# Substitutions in a nanobody designed against BcsD

The target was the cellulose biosynthesis protein BcsD from Algiphilus, or possibly one domain of it: MNDATLKYLEGLPRDAAAASTLRALCGVLRDFGDSEQLRSLAYEAGRKLAEERPLGECADLAAFAEAADRSFRESGWGTLRAEADSEAVDFWHGAPPLAAWFGADHGEWCCGLFEGVLAEWLRQMGAGEMLAVRHVSEDGATDEVAVTLRYRFAHRTKLRVAQGSRA

The starting binder was a nanobody (VHH) of 118 residues: QVQLQESGGGLVQAGGSLRLSCAASGTTIWLYTAGWYRQAPGKEREFVATINIDGSTNYADSVKGRFTISRDNAKNTVYLQMNSLKPEDTAVYYCAVRFGERSTRLYWGQGTQVTVSS

The predicted pose of the binder on its target:
């Protein structure tokens, strides 16, 4: 580890100020929308972030996961890995910044942000409208300070549909 | 590492049917656009059929209505059902896959011989 890297890490006060600003704005937004509306807003924000950060051509799932993980790490979004089976791909999101950005009590809606990021990257590689990405919560789980979150990519009929608008 | 194993080829009389299988290992096939290609002796390899990750299909004009491509995700296998076979369908049939719909990297099987006798 070199001194330039240490100085970069020591400079992170600007990231903390951005995080506290985002947290304040999101706190106000929660007063004007229900959780379904907030999740949709977060999802669309996530899609726009991914549009700005294309992954490029990927030859297989391993290349996709590596490119996505690299983009996550470079953007301060934590880490990402993927596992697939015959019905789904599970994306494991380590060290998510959600509590820092949205507050410790943010609730489920903020998972929409990275659902949107992943959905857009998967769309870019050719996923059709019948496929979707959803955060998978455990029974009674909230992700207030979760170390790892799971997002499932599968056919829409194989995902649990959260209560909410389908407009 | 993507590995593809074709099977189901053989000798069949004109008008008959065969079902080719392409079993994938080292990957999850539903994430790939999968296809069948064929090569007759002395000819270039030609497109036969594809199935996309969303399940939509495309066929060469010479096989439309006779051949059907399908996928069984639980068995990690792609199929080509070939009906009303003609001597001109005689070829080595190859399975190929690409990740999603945009990758230029194709992974090929070793091929299976189909011979249609008159």

The site ran from an acidic loop of the target, Glu57 to Asp60, across the helical residues Leu61, Phe64 and Met125, to strands carrying Val89, Leu131 and Phe153. The target's Asp85 to Glu87 formed another edge. The nanobody, numbered here sequentially rather than by an antibody scheme, faced the strands mainly with CDR1, and the acidic loop and helices with CDR3. From CDR2, its Ile53 touched the target's Ala127 and Leu131.

All structures and binding outcomes here were computed, and none was checked by experiment. Each variant was compared with the parent sequence, meaning the best design up to that point.

## R105L

The R105L variant ranked lower than the parent sequence. The binder's Arg105, in CDR3, had only grazed the target's Glu57 and Ala59. Leucine made no lasting contact, and the nanobody settled in a different orientation. A positive charge beside an acidic loop can help without a close pairing, which may be what leucine gave up.

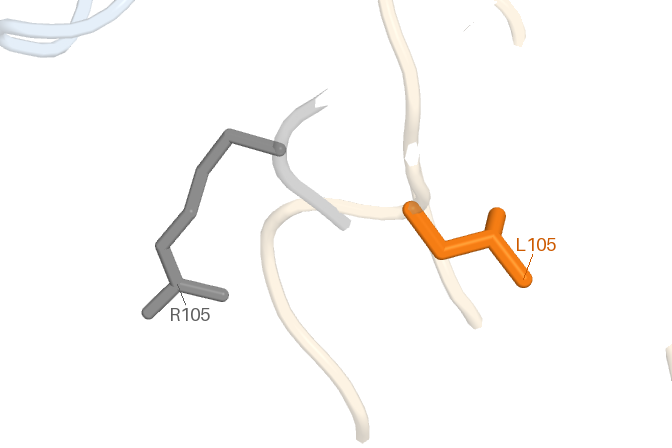
R105L with the old binder laid onto the new pose, the old side chain in gray and the new in orange; target residues, blue in the close-ups, are too distant to appear here. In every panel, a dashed line is a polar contact in that particular model; the description keeps to bonds found in a majority of the models.

## F99V

Predicted affinity fell with F99V. The binder's Phe99, in CDR3, had rested against the target's Cys58, Ala59, Asp60, Leu61, Phe64 and Met125, where the acidic loop met a hydrophobic patch. In the variant the nanobody docked differently, and Val99 lay against the target's Leu131 and Ala154. Valine was probably too short to span the surface the ring had covered.

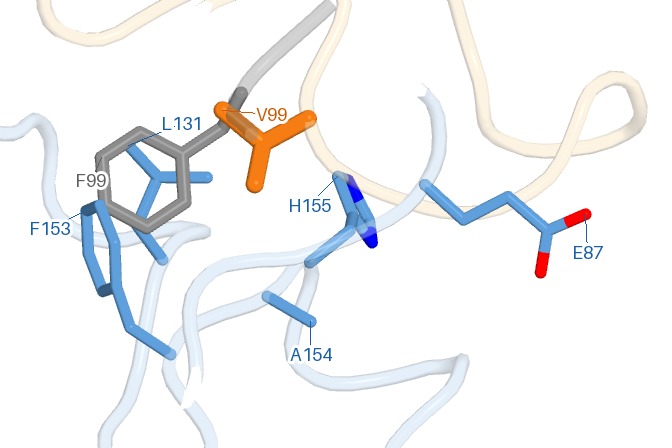
F99V with the old binder laid onto the new pose, near the target's Glu87, Leu131, Phe153 and Ala154.

## F99L

F99L, at the same position, was predicted to be very harmful. The variant could not be placed reliably on the target, so there were no new contacts to read. Leucine is greasy and closer to phenylalanine in size than valine is, yet it fared worse. Hydrophobicity alone therefore seemed insufficient, and the patch around the target's Leu61 and Phe64 may have needed a flat ring.

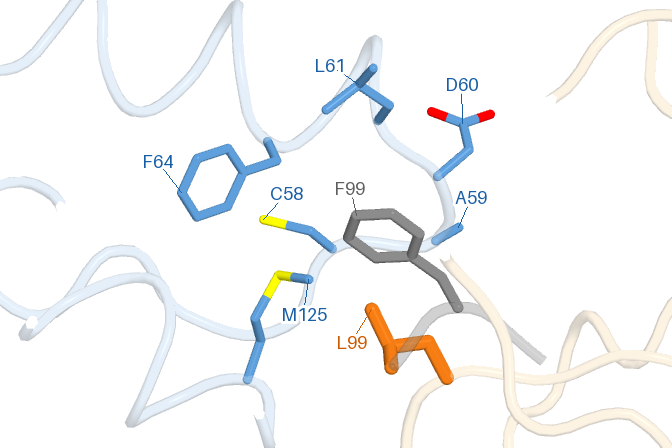
F99L laid onto the parent's pose, with the target's Cys58 to Leu61, Phe64 and Met125.

## R102Y

With R102Y, predicted affinity dropped sharply. The binder's Arg102, in CDR3, had lain along the target's Gln124 and Met125 and hydrogen-bonded to the Gln124 backbone. It was also close to the target's Arg123, so removing its charge might have relieved some repulsion. The model instead found no convincing arrangement for the complex. Arginine's long, flexible side chain may have suited this helix end better than a rigid ring.

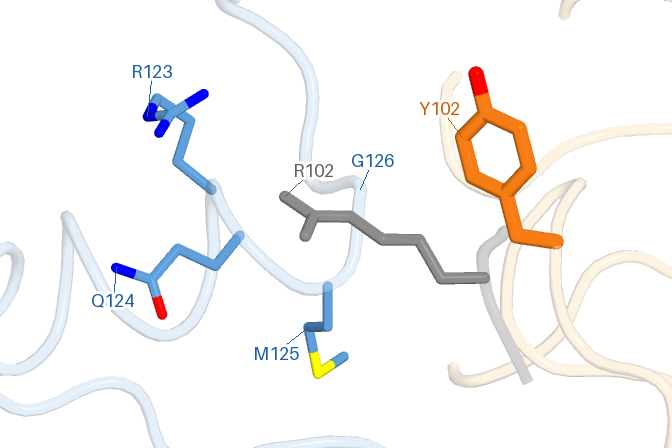
R102Y laid onto the parent's pose, beside the target's Arg123 to Gly126.

## R102T

The R102T substitution also ranked lower, though less severely than tyrosine. Again the binding mode was uncertain. Threonine is small and polar, and unlikely to match arginine's reach along the target's Gln124 and Met125. Since both a small and a large neutral residue lost ground, arginine's contacts apparently outweighed any repulsion from the target's Arg123.

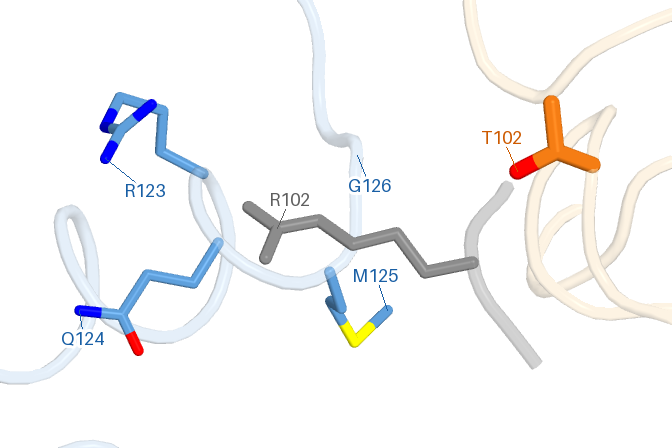
R102T laid onto the parent's pose, with the target's Arg123, Gln124, Met125 and Gly126.

## S103W

S103W was predicted to be harmful. The binder's Ser103, in CDR3, had only brushed the target's Glu57, Cys58 and Ala59, whereas tryptophan pressed against Glu57, Cys58 and Met125. Its neighbours lost contacts, however. The binder's Thr104 gave up its side-chain and backbone hydrogen bonds to the target's Glu57, and Arg102 came away from the target's Met125. The indole seemed to win its own contacts by displacing the loop around it.

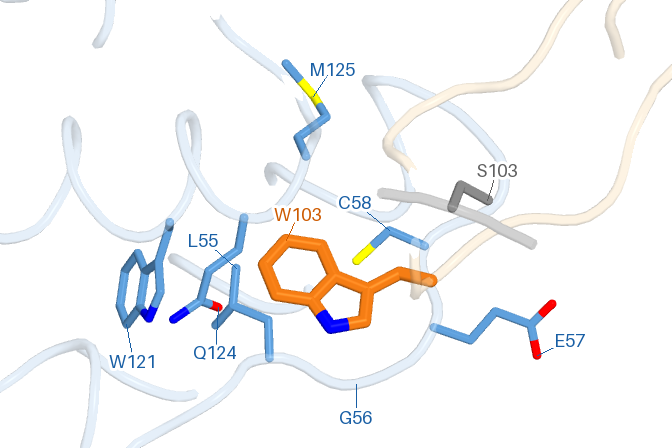
S103W with the old binder laid onto the new pose, among target residues including Glu57, Cys58, Trp121 and Met125.

## F99Y

The F99Y variant ranked below the parent sequence. It had no dependable docked structure, although tyrosine kept the aromatic ring and added only a hydroxyl. That group may have been crowded, or left without a polar partner, near the target's Leu61, Phe64 and Met125. Together with the valine and leucine variants, this suggested a preference for both the shape and the nonpolar tip of phenylalanine.

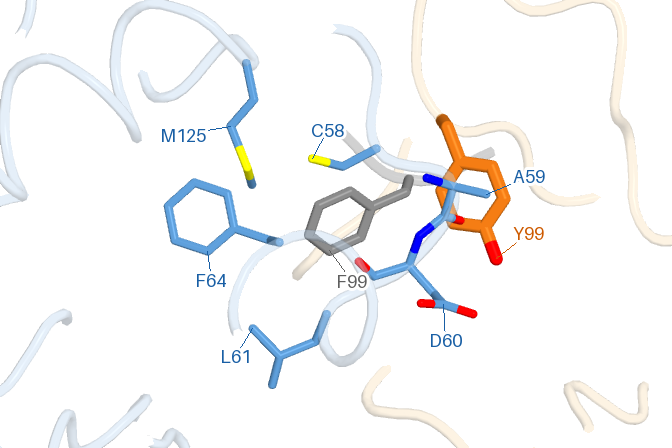
F99Y laid onto the parent's pose, facing the target's Cys58 to Leu61, Phe64 and Met125.

## S103K

Predicted affinity fell steeply for S103K. Lysine in place of the binder's lightly engaged Ser103 could in principle have paired with the target's Glu57, but no credible complex emerged to show such a salt bridge. As tryptophan had also done poorly, the simplest inference was that this part of CDR3 accommodated a small side chain better than a long or bulky one.

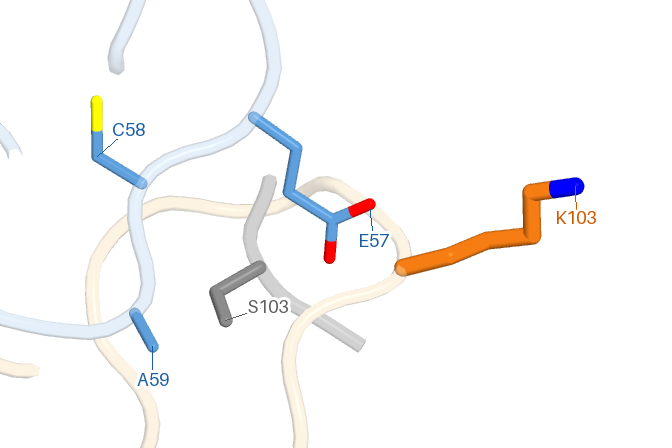
S103K laid onto the parent's pose, next to the target's Glu57, Cys58 and Ala59.

## L31Y

L31Y, in CDR1, ranked far lower. The binder's Leu31 had nestled against the target's Leu61 and Val89, a purely aliphatic contact between a helix and a strand. With tyrosine, the position of the nanobody became uncertain. A longer, stiffer side chain with a polar end was probably a poor fit for that space.

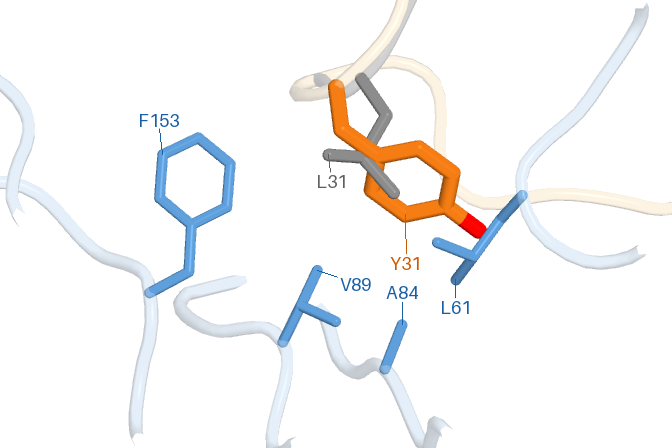
L31Y with the target's Leu61, Ala84, Val89 and Phe153.

## W30K

The W30K substitution was predicted to do serious harm. The binder's Trp30, also in CDR1, had covered the target's Ser86, Glu87, Ala88, Val89 and Phe153 and hydrogen-bonded to the backbone of Asp85. The lysine variant yielded no trustworthy pose, despite the acidic residues nearby. An indole offers a broad nonpolar face together with a fixed hydrogen-bond donor, and a thin, charged chain was unlikely to replace that combination.

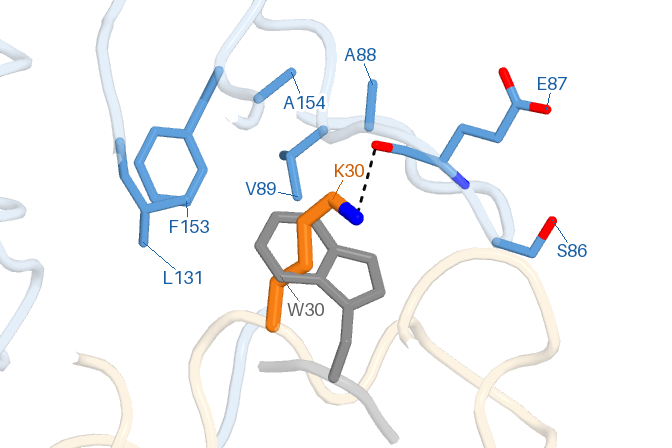
W30K near the target's Ser86 to Val89, Leu131 and Phe153.

## Y32R

Y32R brought a large fall in predicted affinity. The binder's Tyr32, in CDR1, had made only glancing contact with the target's Ala59 and Asp60. Arginine might have complemented Asp60, but the variant could not be docked with any assurance. Such light contacts did not explain so large a loss; the tyrosine may have helped support the nanobody's own loops.

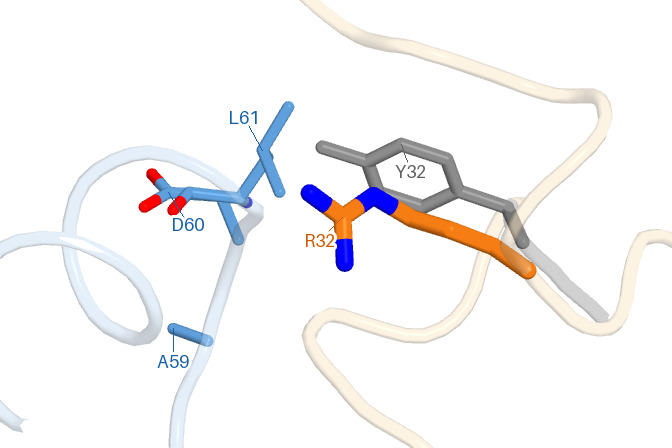
Y32R laid onto the parent's pose, by the target's Ala59, Asp60 and Leu61.

## G100L

G100L ranked far higher and became the new parent sequence. The binder's Gly100, in CDR3, had hardly reached the target's Met125, while leucine lay directly against it. Elsewhere, the binder's Thr28 gained a hydrogen bond to the target's Asp85 backbone, Leu31 reached the target's Phe153, and Arg102 formed a backbone-to-backbone hydrogen bond with the target's Met125. In exchange, the binder's Ile53 left the target's Ala127, and Phe99 lost touch with Cys58 and Met125.

Leucine probably filled a hydrophobic gap that glycine had left open. It may also have steadied CDR3, since it allows the backbone much less freedom.

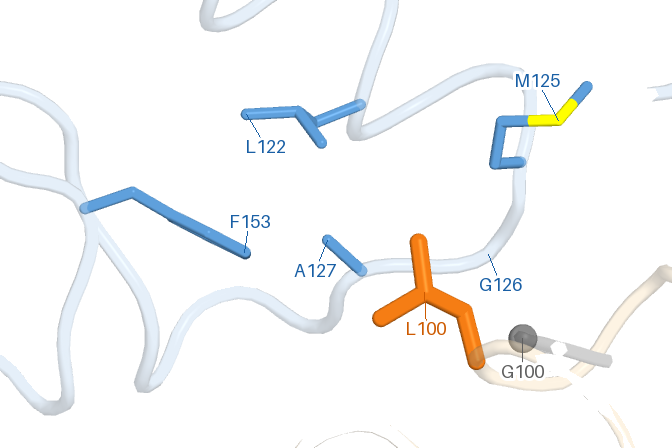
G100L with the target's Leu122, Met125, Gly126, Ala127 and Phe153.

## R102Y revisited

Made again, this time with Leu100 present, R102Y lowered predicted affinity. The binder's Arg102 now lay on the target's Met125 and Gly126, with the backbone hydrogen bond to Met125. Tyrosine kept all of this and removed the like-charge approach to the target's Arg123, so the contacts did not account for the loss. The complex did remain well defined this time, perhaps because Leu100 helped hold it in place.

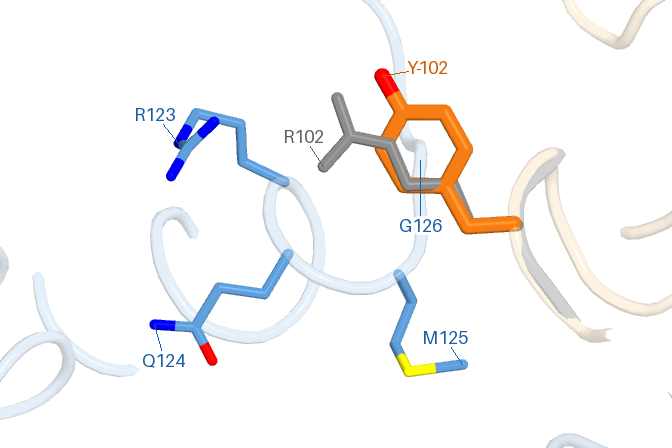
R102Y in the Leu100 background, beside the target's Arg123 to Gly126.

## T28Y

T28Y was predicted to be helpful, and it was carried forward with Leu100 as the parent sequence. The binder's Thr28, in CDR1, had touched the target's Asp85 and hydrogen-bonded to its backbone. Tyrosine gave up that bond but spread across the target's Ala84, Asp85 and Ser86. At the edge of the site, where water can compete for polar groups, broader coverage by a ring was plausibly worth more than the hydrogen bond.

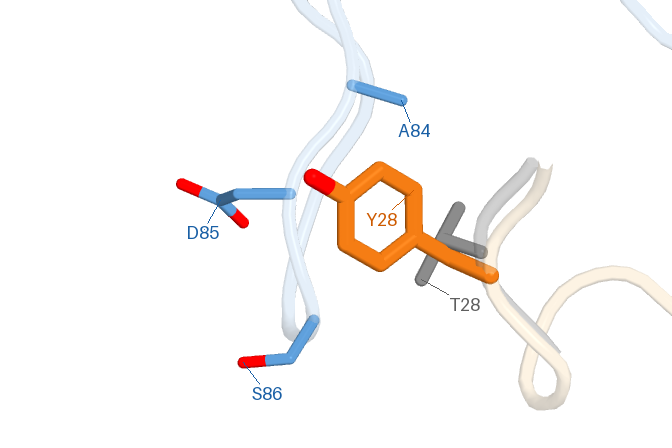
T28Y with the target's Ala84, Asp85 and Ser86.

## L100W

The L100W variant ranked far lower, so leucine stayed. In the parent sequence, the binder's Leu100 fitted against the target's Met125, Gly126, Ala127 and Phe153. Tryptophan kept Met125 and Phe153 and reached Leu122, but lost Gly126 and Ala127.

The rest of the interface shifted as well. The binder's Trp30 gained a hydrogen bond to the target's Ser86 backbone, and its Ile53 and Asp54 met the target's Ala127 and Leu131, respectively. However, the binder's Leu31 pulled away from the target's Val89 and Phe153, and Arg102 lost its backbone bond to Met125. Tryptophan appeared to overfill the space that glycine had left empty.

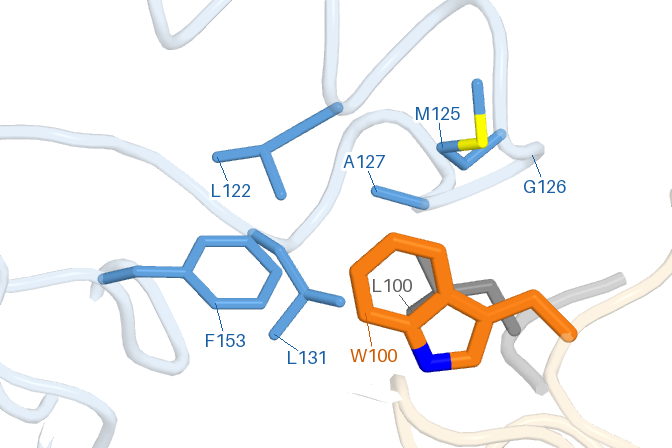
L100W among the target's Leu122, Met125 to Ala127, Leu131 and Phe153.

## The resulting design

The best design carried G100L and T28Y: QVQLQESGGGLVQAGGSLRLSCAASGTYIWLYTAGWYRQAPGKEREFVATINIDGSTNYADSVKGRFTISRDNAKNTVYLQMNSLKPEDTAVYYCAVRFLERSTRLYWGQGTQVTVSS

It ranked far above the starting nanobody, and its interface was modelled with confidence.

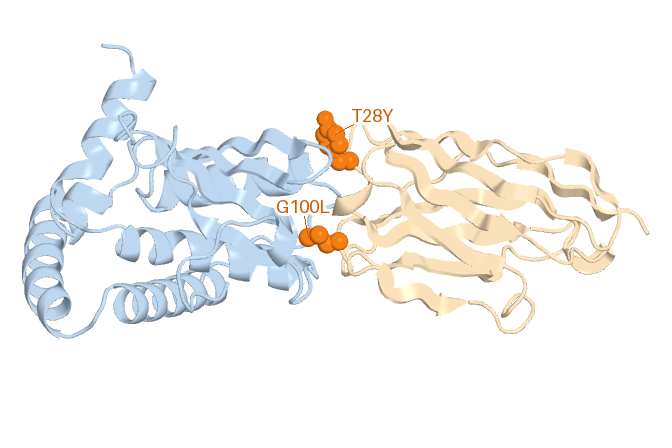
The whole final complex, with the target in pale blue, the binder in pale orange and the side chains changed by T28Y and G100L as orange spheres.

## What this target wants from a binder

The predictions favored a closely fitted hydrophobic centre. On the binder, that meant phenylalanine at 99 against the target's Leu61, Phe64 and Met125, and a medium-sized aliphatic residue, leucine, at 100 between the target's Met125 and Phe153. In CDR1, they favored Trp30 across the target's Ser86 to Val89 and Phe153, Leu31 against Leu61, Val89 and Phe153, and tyrosine at 28 over the Ala84 to Ser86 edge.

Along the target's acidic loop, the best model used small polar residues, with the binder's Ser103 and Thr104 both hydrogen-bonded to Glu57 and its Tyr107 to Asp60. The binder's Arg102, Arg105 and Tyr32 each outranked the replacements tried, even where their contacts gave little reason to expect it.

The predictions argued against tryptophan at binder positions 100 and 103, tyrosine at 31 and 99, and smaller aliphatic residues at 99. They also disfavored adding positive charge at 30, 32 or 103, however inviting the nearby acidic residues looked. Filling a gap paid off when the new side chain fitted it, while oversized ones tended to cost their neighbours' contacts.